A tyrosine on a strand of the bacterial enzyme GlmU marks the site considered here, which it shares with a hydrophobic loop and with helices carrying both greasy and charged side chains. The binder is a helical miniprotein of 77 residues. Every structure and outcome below is computed, and none has been measured.

Target sequence: MFTIDYLFSNLESFFAKEIFLKELDGYNDIHYVWDILKRIQEGYIKKILIPEINGILEEGAFVGNDVYIGEGTIVETGALIKGPTIIGKNCHIRQGAYIRGNVIIGDNCIAGHATEVVRAIFLPGAKAPHFNYVGDSILGTGVNLGAGTKLSNLKNTKSGVVIKYNDNIYETGLKKFGAILGDGCQTGCNAVLNPGTIMGPDCIVYATTSVRGVYPAKTIIKLRTKIETDELREK

Starting binder: SRRRLTAEEEEAALAREAASSSSSSDSYMAAKVRLYERLKADPGSPESRELLKKLRRIFRLLYRVYRDSPEFQRVVQ

This is the structural model for those sequences.
């Protein structure tokens, strides 16, 4: 459940695939998939960053000094990109996107209108196209977040994130942990993924669903509601 | 002193990068190798020399991951 190979099957197409290696000199070992988030906090992205702008920046785009942008990527007016940030080829960073640093965006991704991203990895083809919050998270290959989906990364109590699965409790050592979504996951509009959510590949979250916990591959997560009506009483 | 590329040089570099990236999933590493080769050919500024040093450190860090890449082998020899 918590292995890299279970969640991600297309890492060979990811240009920073080494961040997923079990052992990497100078960084913590990977025992569980969430240990990747610790490497981001340990400064791996700044370590490998070589700034270079090979994409198209529209007038009014704001890009910081510690930023790499791959060929074919378009950064629209009004987007703000802070470093350290690495953005691959053929991405769309749309108007009003706010990339806050410690971010790797793989090839063919979208960080769209009013989407905010911080301390996160988008694997190739992942999309956060509208009004999303993606913090301390990993979006698998081809993941699509419905408009308004937020990956909540901090518990209201501010205690460390704990993963409960079967009869086991895993203390992650992370106070900030959004979500880790396996390849091909999709969320409906205004879904909320609570801190520490892990989904295996090809999960679907229905619109307006509040999700927490761990879900195996190919799970549909939905909230069924009954709609009731009454006549509006005028005064 | 820094040397500014002509439009033709930039177009040629982009065409080479595009051809290389169409054959490789390691496009960011390939871009770093091409930058290293360009700066090594024209190392004149202190900024370029510092960037070359950082590129060498990155290549050493990632050697075990990329040691079978032909582009990478050219710059670690």
């Amino acid at each position: 459940m918590f292995t890299i190979d279970y969640l991600f099957s297309n890492l060979e197409s990811f240009f920073a695939k080494e961040i997923f290696l079990k052992e990497l000199d100078g960084y913590n070992d990977i025992h569980y998939v969430w240990d990747i988030l610790k490497r981001i906090q340990e400064g791996y992205i700044k370590k490998i960053l070589i700034p270079e702008i090979n994409g198209i920046l529209e007038e009014g785009a704001f890009v910081g000094n510690d930023v790499y942008i791959g060929e074919g990527t378009i950064v629209e007016t009004g987007a703000l990109i802070k470093g350290p940030t690495i953005i691959g080829k053929n991405c769309h960073i749309r108007q009003g996107a706010y990339i806050r640093g410690n971010v790797i965006i793989g090839d063919n991704c979208i960080a769209g209108h009013a989407t905010e991203v911080v301390r996160a990895i988008f694997l190739p083809g992942a999309k956060a196209p509208h009004f999303n919050y993606v913090g301390d998270s990993i979006l698998g290959t081809g993941v699509n977040l419905g408009a308004g989906t937020k990956l909540s990364n901090l518990k209201n109590t501010k205690s460390g994130v704990v993963i409960k699965y079967n009869d086991n409790i895993y203390e992650t050592g992370l106070k900030k942990f959004g979500a880790i979504l396996g390849d091909g996951c999709q969320t409906g509009c205004n879904a909320v993924l609570n801190p520490g959510t892990i989904m295996g590949p090809d999960c679907i979250v229905y619109a307006t669903t509040s999700v927490r916990g761990v879900y195996p591959a190919k799970t549909i997560i939905k909230l069924r509601t009954k709609i009731e009506t009454d006549e509006l009483r005028e005064k | 002193s820094r040397r500014r590329l002509t439009a033709e040089e930039e177009e040629a570099a982009l065409a080479r990068e595009a051809a290389s990236s169409s054959s490789s999933s390691d496009s960011y590493m390939a871009a770093k190798v091409r930058l290293y080769e360009r700066l090594k050919a024209d190392p004149g500024s202190p900024e370029s020399r510092e960037l070359l040093k950082k590129l060498r450190r990155i290549f050493r860090l990632l050697y075990r991951v990329y040691r079978d890449s032909p582009e990478f082998q050219r710059v670690v020899q």

Each mutant is made from, and compared with, the best design so far, called the reference. Residues belong to the binder unless assigned to the target, GlmU.

What does S1->G + S24->P + K32->A + S48->D do to the starting design?

Prediction: The mutant ranks higher and becomes the reference. The starting design has no reliable placement on GlmU, whereas this one settles with A32, in helix 2, grazing target I50. The other new residues make no lasting contact. Removing a long, charged lysine beside a hydrophobic loop may help, but no single mutation can take the credit.

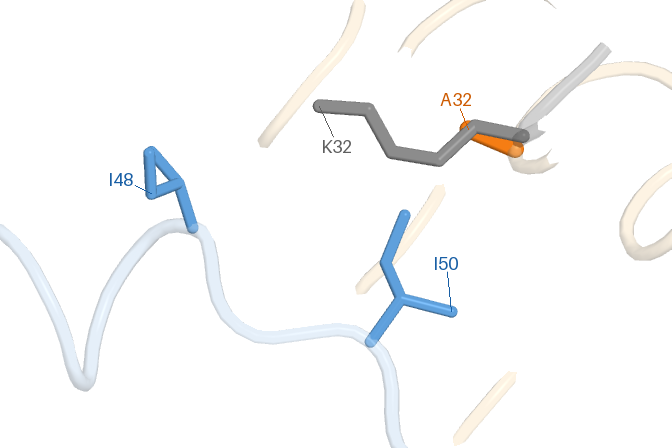
K32->A, with the old side chain in gray, the new one in orange, and target I48 and I50 in blue. Only one of the repeated predictions is pictured each time, with dashes for its possible hydrogen bonds; the description keeps to bonds found in a majority of the models.

How does D26->T + A31->L + K54->A + V65->A fare?

Prediction: It comes out far behind and can no longer be placed with confidence. In the reference, D26 forms a salt bridge with target K17, A31 rests on target Y68, K54 hydrogen-bonds to the backbone of target K46 and L49, and V65 meets target L21 and L24. Any of these disturbances could be responsible.

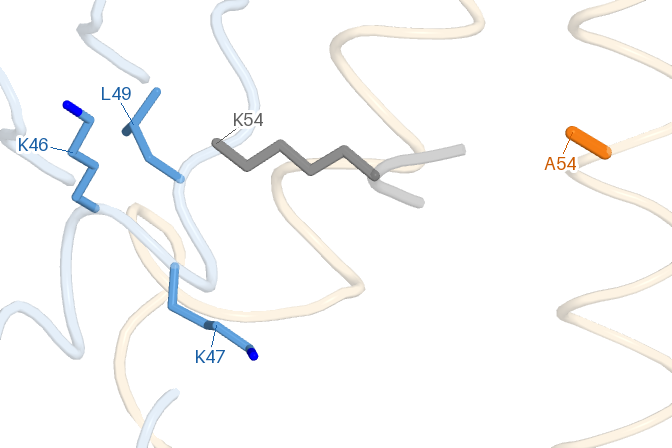
K54->A, laid onto the reference pose, with target K46, K47 and L49.

What about S25->E + A32->Q + L55->H + V65->F?

Prediction: Predicted binding is greatly reduced, and no dependable pose emerges. Loop residue S25 had hydrogen-bonded to the backbone of target E12, while A32 and L55 lay against target I50. Polar groups beside that isoleucine may be unwelcome, as may a bulky ring where V65 met target L21 and L24.

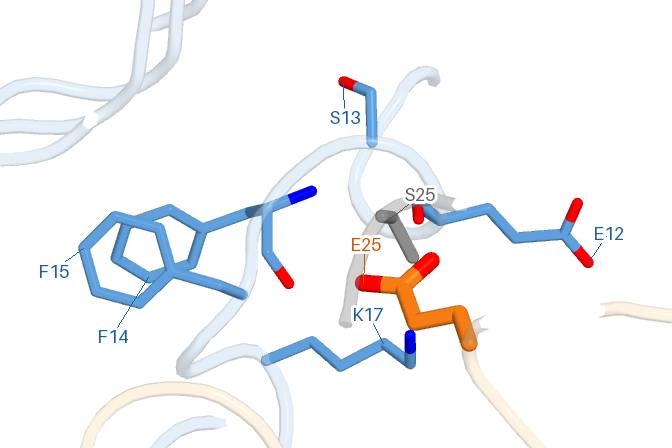
S25->E, superimposed on the reference pose, near target E12, S13 and F15.

Where does F59->L + L62->F, both in helix 3, rank?

Prediction: It comes out ahead, and both mutations are kept. Position 59 has no steady target contact before or after. L62 had leaned on target E18, and the larger F62 brushes target E18, Y44 and I48. The ring's wider reach could explain the gain, though position 59 may contribute from within the binder.

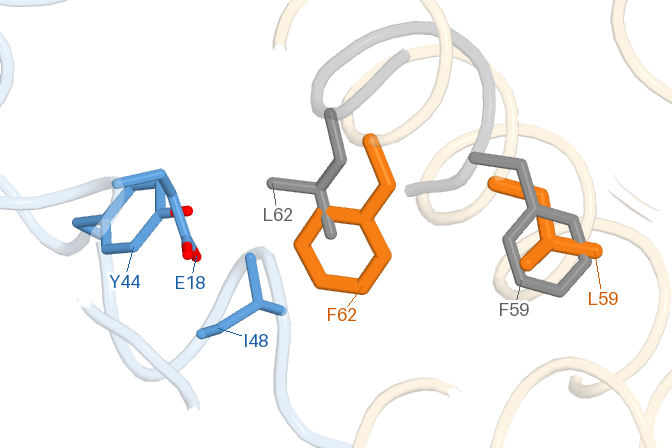
L62->F and F59->L, with target E18, Y44 and I48.

What follows from E17->F, in helix 1?

Prediction: Predicted affinity is much higher, making this the new reference. Neither side chain holds a target contact, so the effect appears indirect, perhaps through the binder's own packing. Elsewhere, D26 gains a salt bridge with target K89, and Y28 gains a backbone-to-backbone hydrogen bond with target F15 and packing against target A16. Meanwhile S27, L55 and L61 release target K89, I50 and Y44, respectively.

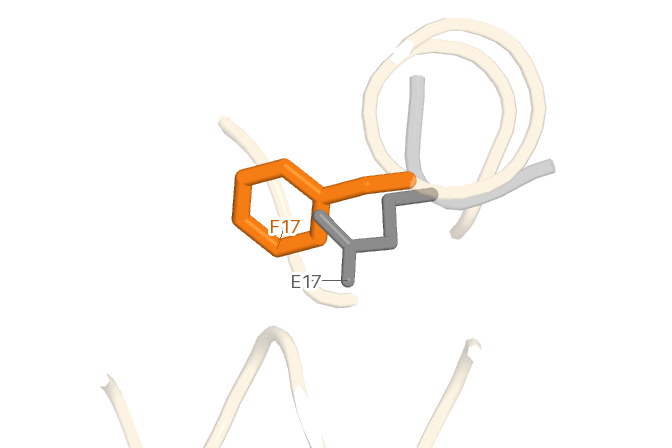
E17->F, with no target residue near enough to draw.

How does L35->F + R38->E + L51->Y + K54->E compare?

Prediction: It ranks far lower. The new aromatic residues still reach the loop around target P51, but R38's slight touch on target E52 disappears, as do K54's hydrogen bonds. Lysine can donate to backbone carbonyls and glutamate cannot, which is one plausible cause among these changes.

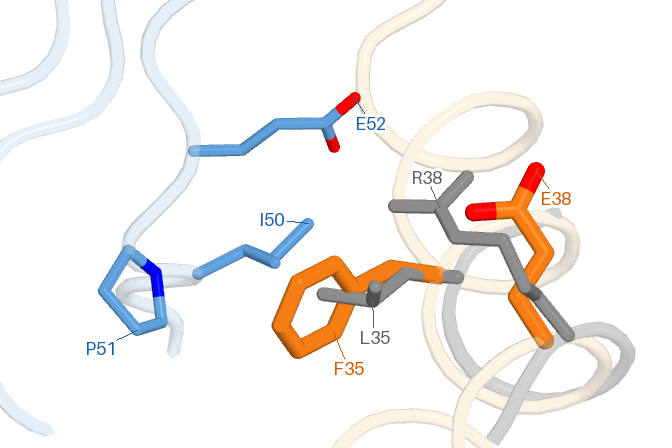
L35->F and R38->E beside target I50, P51 and E52.

What happens with L35->E + E37->R, in helix 2?

Prediction: The mutant falls far behind. L35 had packed against target I50, which glutamate only skims, and position 37 stays out of contact. The pose shifts: R34 pairs with target E52, while Y28 loses its backbone bond to target F15. A charge seems a poor substitute for leucine here.

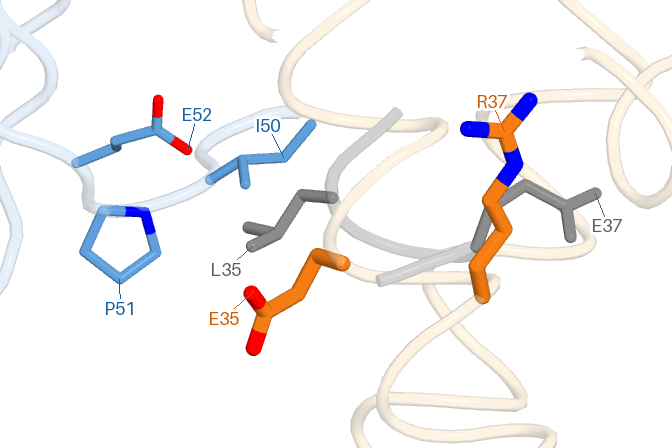
L35->E and E37->R, with target I50, P51 and E52.

And E8->D + E10->I, in helix 1?

Prediction: Predicted binding is reduced. Neither position engages GlmU in either design, and although R64 loses its packing against target D25, the contacts offer no clear explanation.

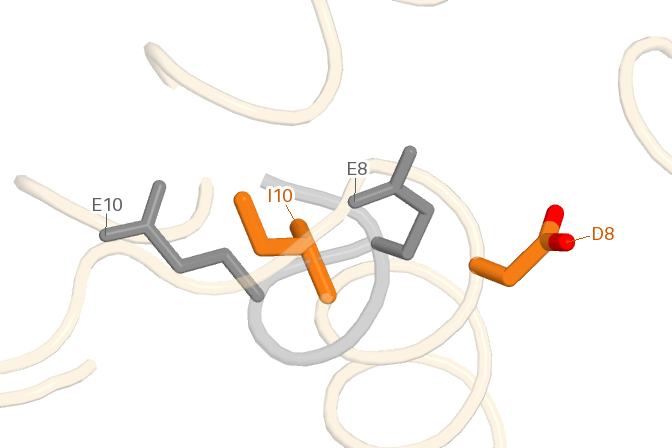
E8->D and E10->I, with the old binder laid onto the new pose and no target residue close enough to show.

What is the effect of K54->I + R64->N, in helix 3?

Prediction: Predicted affinity is much lower. Isoleucine cannot make lysine's hydrogen bonds and merely grazes target L49, while neutral asparagine gives up R64's salt bridge with target D25. A31, A32 and L35 also lose their packing. Both positive side chains may act as anchors, though this mutant cannot separate their roles.

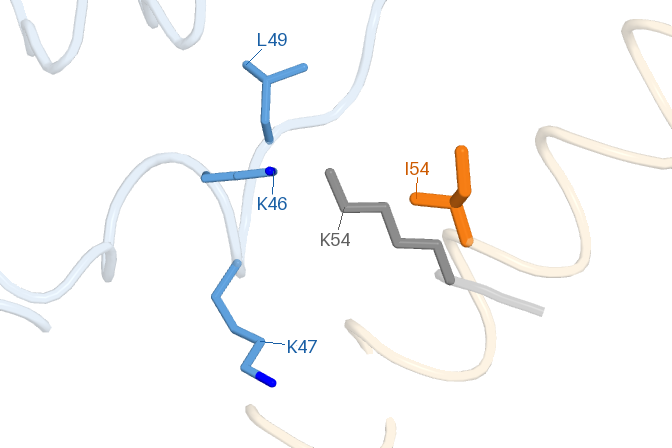
K54->I next to target K46, K47 and L49.

How does I58->V, in the same helix, turn out?

Prediction: Predicted binding is about unchanged, so the reference keeps I58. Valine preserves the contact with target I48 and also reaches target I50. Both side chains are branched and hydrophobic, which probably makes them interchangeable here.

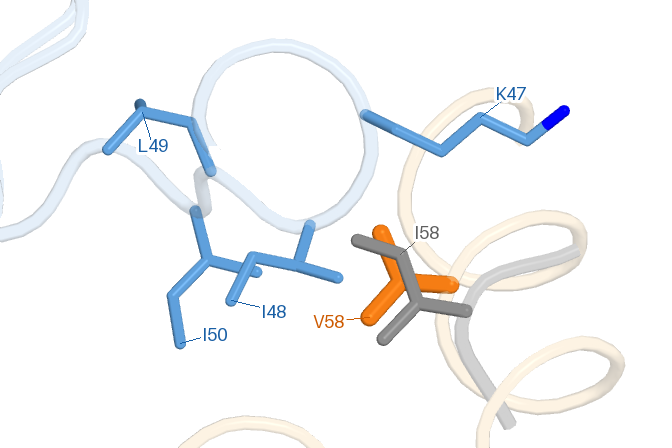
I58->V among target K47, I48, L49 and I50.

What does L35->E do alone?

Prediction: It ranks far lower, so this mutation does harm without E37->R. Again the contact with target I50 fades, the pose moves, and Y28 loses its backbone bond to target F15. The salt bridge gained between R34 and target E52 apparently cannot repay the lost hydrophobic fit.

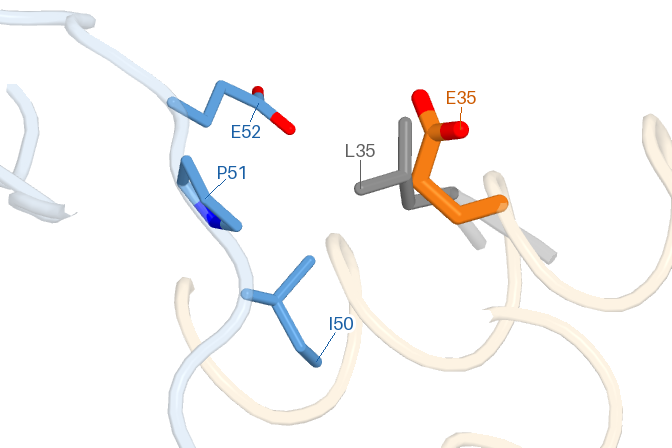
L35->E by target I50, P51 and E52.

Where does M29->I, in helix 2, land?

Prediction: It comes out behind. Methionine's light touch on target E18 vanishes, along with D26's salt bridge and Y28's backbone bond to target F15. Isoleucine branches close to the backbone and may unsettle these neighbours.

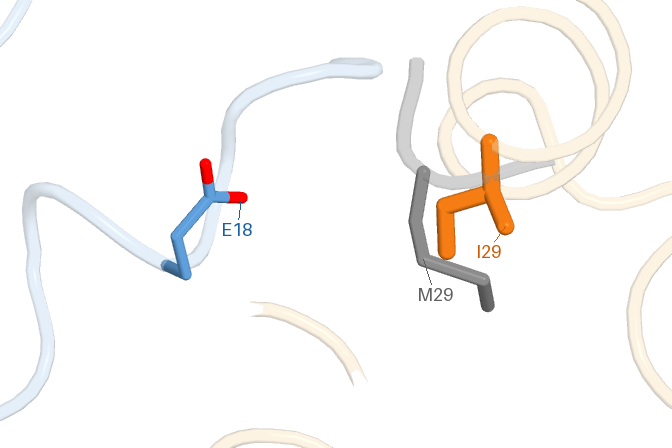
M29->I with target E18.

What comes of Y28->F + L35->M?

Prediction: Predicted binding is sharply reduced, and the pose shifts. F28 keeps most of tyrosine's hydrophobic partners, including target Y68 and I86, and M35 still meets target I50. The hydrogen bonds to the backbone of target F15, I48 and I50 are gone, however. The missing hydroxyl is a likely culprit, although methionine may share the blame.

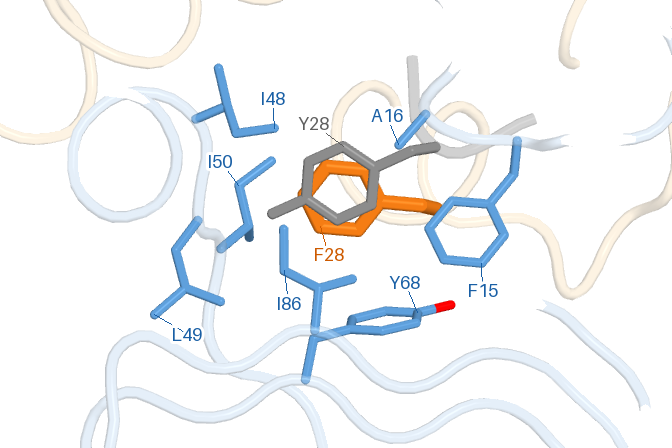
Y28->F amid target F15, I48, I50, Y68 and I86.

How about M29->Q + L61->Q + F62->M + R64->N?

Prediction: This mutant ranks far lower, with no trustworthy placement. In the reference, L61 lies against target K47, F62 against target E18, and R64 pairs with target D25. Charged target residues have carbon stems that hydrophobic groups can cover, and altering that cover while removing a salt bridge may loosen helix 3.

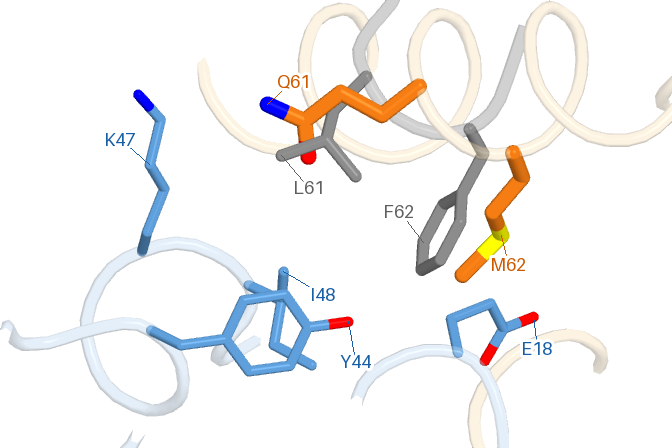
L61->Q and F62->M, laid onto the reference pose, with target E18, Y44, K47 and I48.

What does A32->L + L51->M + F62->V + R64->E bring?

Prediction: It finishes far behind, and its position on GlmU is uncertain. The hydrophobic replacements reshape side chains that met target I50, P51 and E18. Glutamate at 64 would also face target D25 with a like charge, so repulsion may contribute.

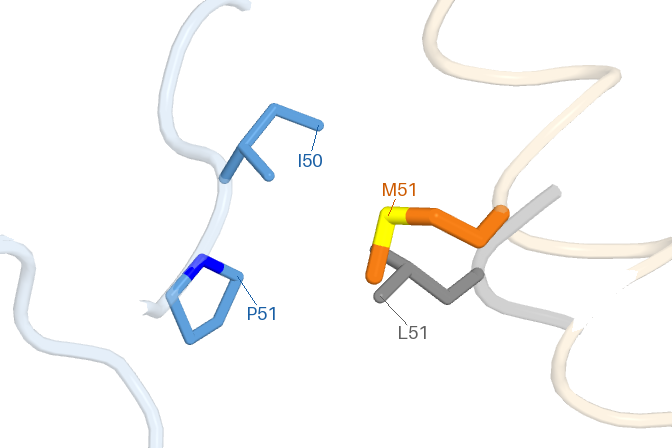
L51->M near target I50 and P51.

How does the design respond to L51->E, in helix 3?

Prediction: Predicted affinity is far lower. Leucine had covered target P51, which glutamate hardly reaches. The binder shifts, and Y28 loses its backbone bond to target F15 and its packing against target A16 and I48. Proline's nonpolar ring presumably offers a carboxylate nothing in exchange for shedding water.

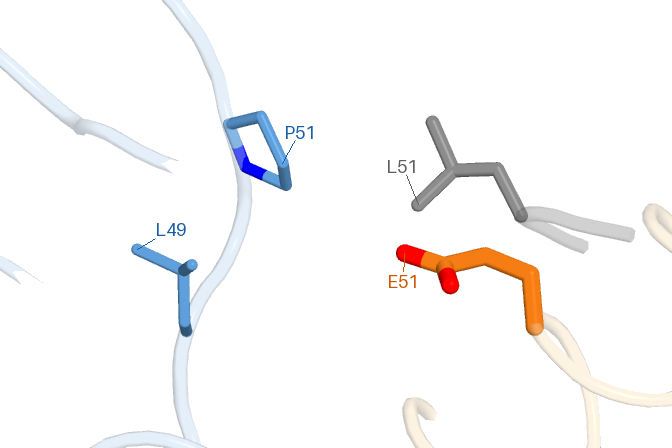
L51->E with target L49 and P51.

Where does P24->S + A32->L stand?

Prediction: It ranks far below the reference. Loop position 24 stays out of contact, and L32 still meets target I50, but the pose moves and Y28 again loses its backbone bond to target F15. Leucine may crowd a space suited to alanine, or losing proline may slacken the loop.

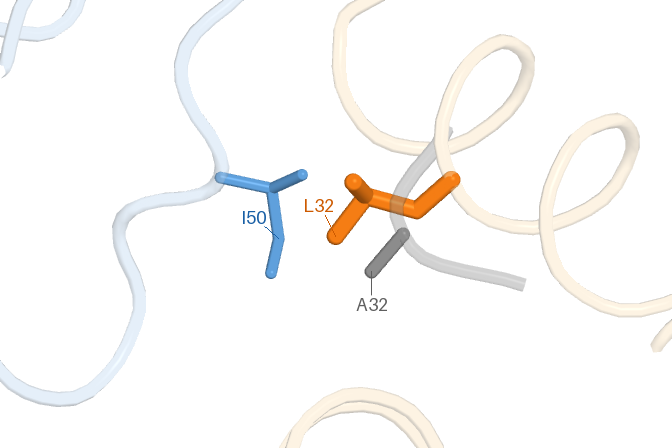
A32->L beside target I50.

What results from L35->V + F62->N?

Prediction: Predicted binding is much reduced, leaving no reliable pose. Valine is shorter than the leucine that reached target I50, and asparagine lacks the ring that covered target E18. Weakening helices 2 and 3 together could account for this.

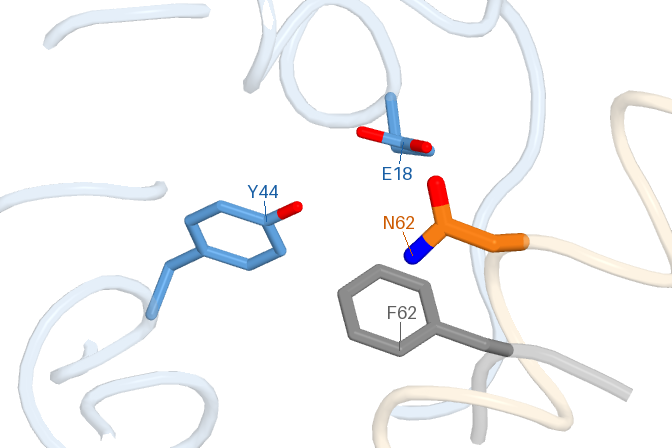
F62->N with target E18 and Y44.

The best design overall ranks far above the start in the prediction and carries S1->G + E17->F + S24->P + K32->A + S48->D + F59->L + L62->F.

Final binder: GRRRLTAEEEEAALARFAASSSSPSDSYMAAAVRLYERLKADPGSPEDRELLKKLRRILRLFYRVYRDSPEFQRVVQ

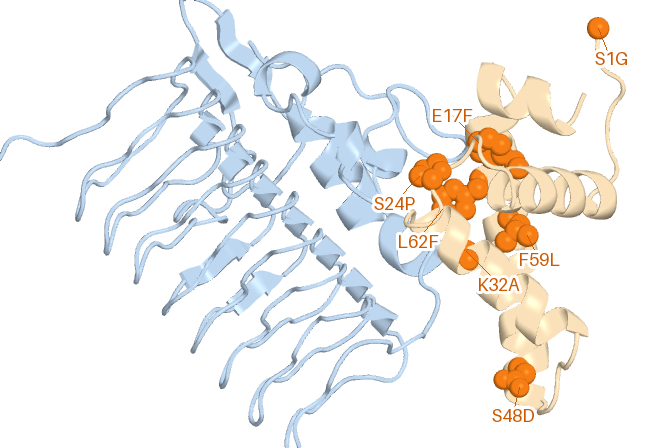
The final complex, with the target pale blue, the binder pale orange, and side chains that differ from the start as orange spheres.

The predictions favor a binder that covers target I48, I50 and P51 with hydrophobic side chains: leucine at 35 and 51, isoleucine or valine at 58, and small alanines at 32 and, against target Y68, at 31. Tyrosine at 28 combines broad packing with hydrogen bonds to the target backbone, and lysine at 54 bonds to that backbone too. Around this core, D26 and R64 complement target K89 and D25, while L61, F62, V65 and Y66 lie against target K47, E18 and L21. Many of these preferences are inferred from contacts or combined mutations. Single mutations support L35, L51, methionine over isoleucine at 29, and phenylalanine at 17, which helps from outside the interface.

Above all, the predictions favor keeping negative charge away from positions 35 and 51. More tentatively, they argue against adding bulk at 31 or 32, removing the hydroxyl of Y28 or the ring of F62, and giving up the positive side chains at 54 and 64.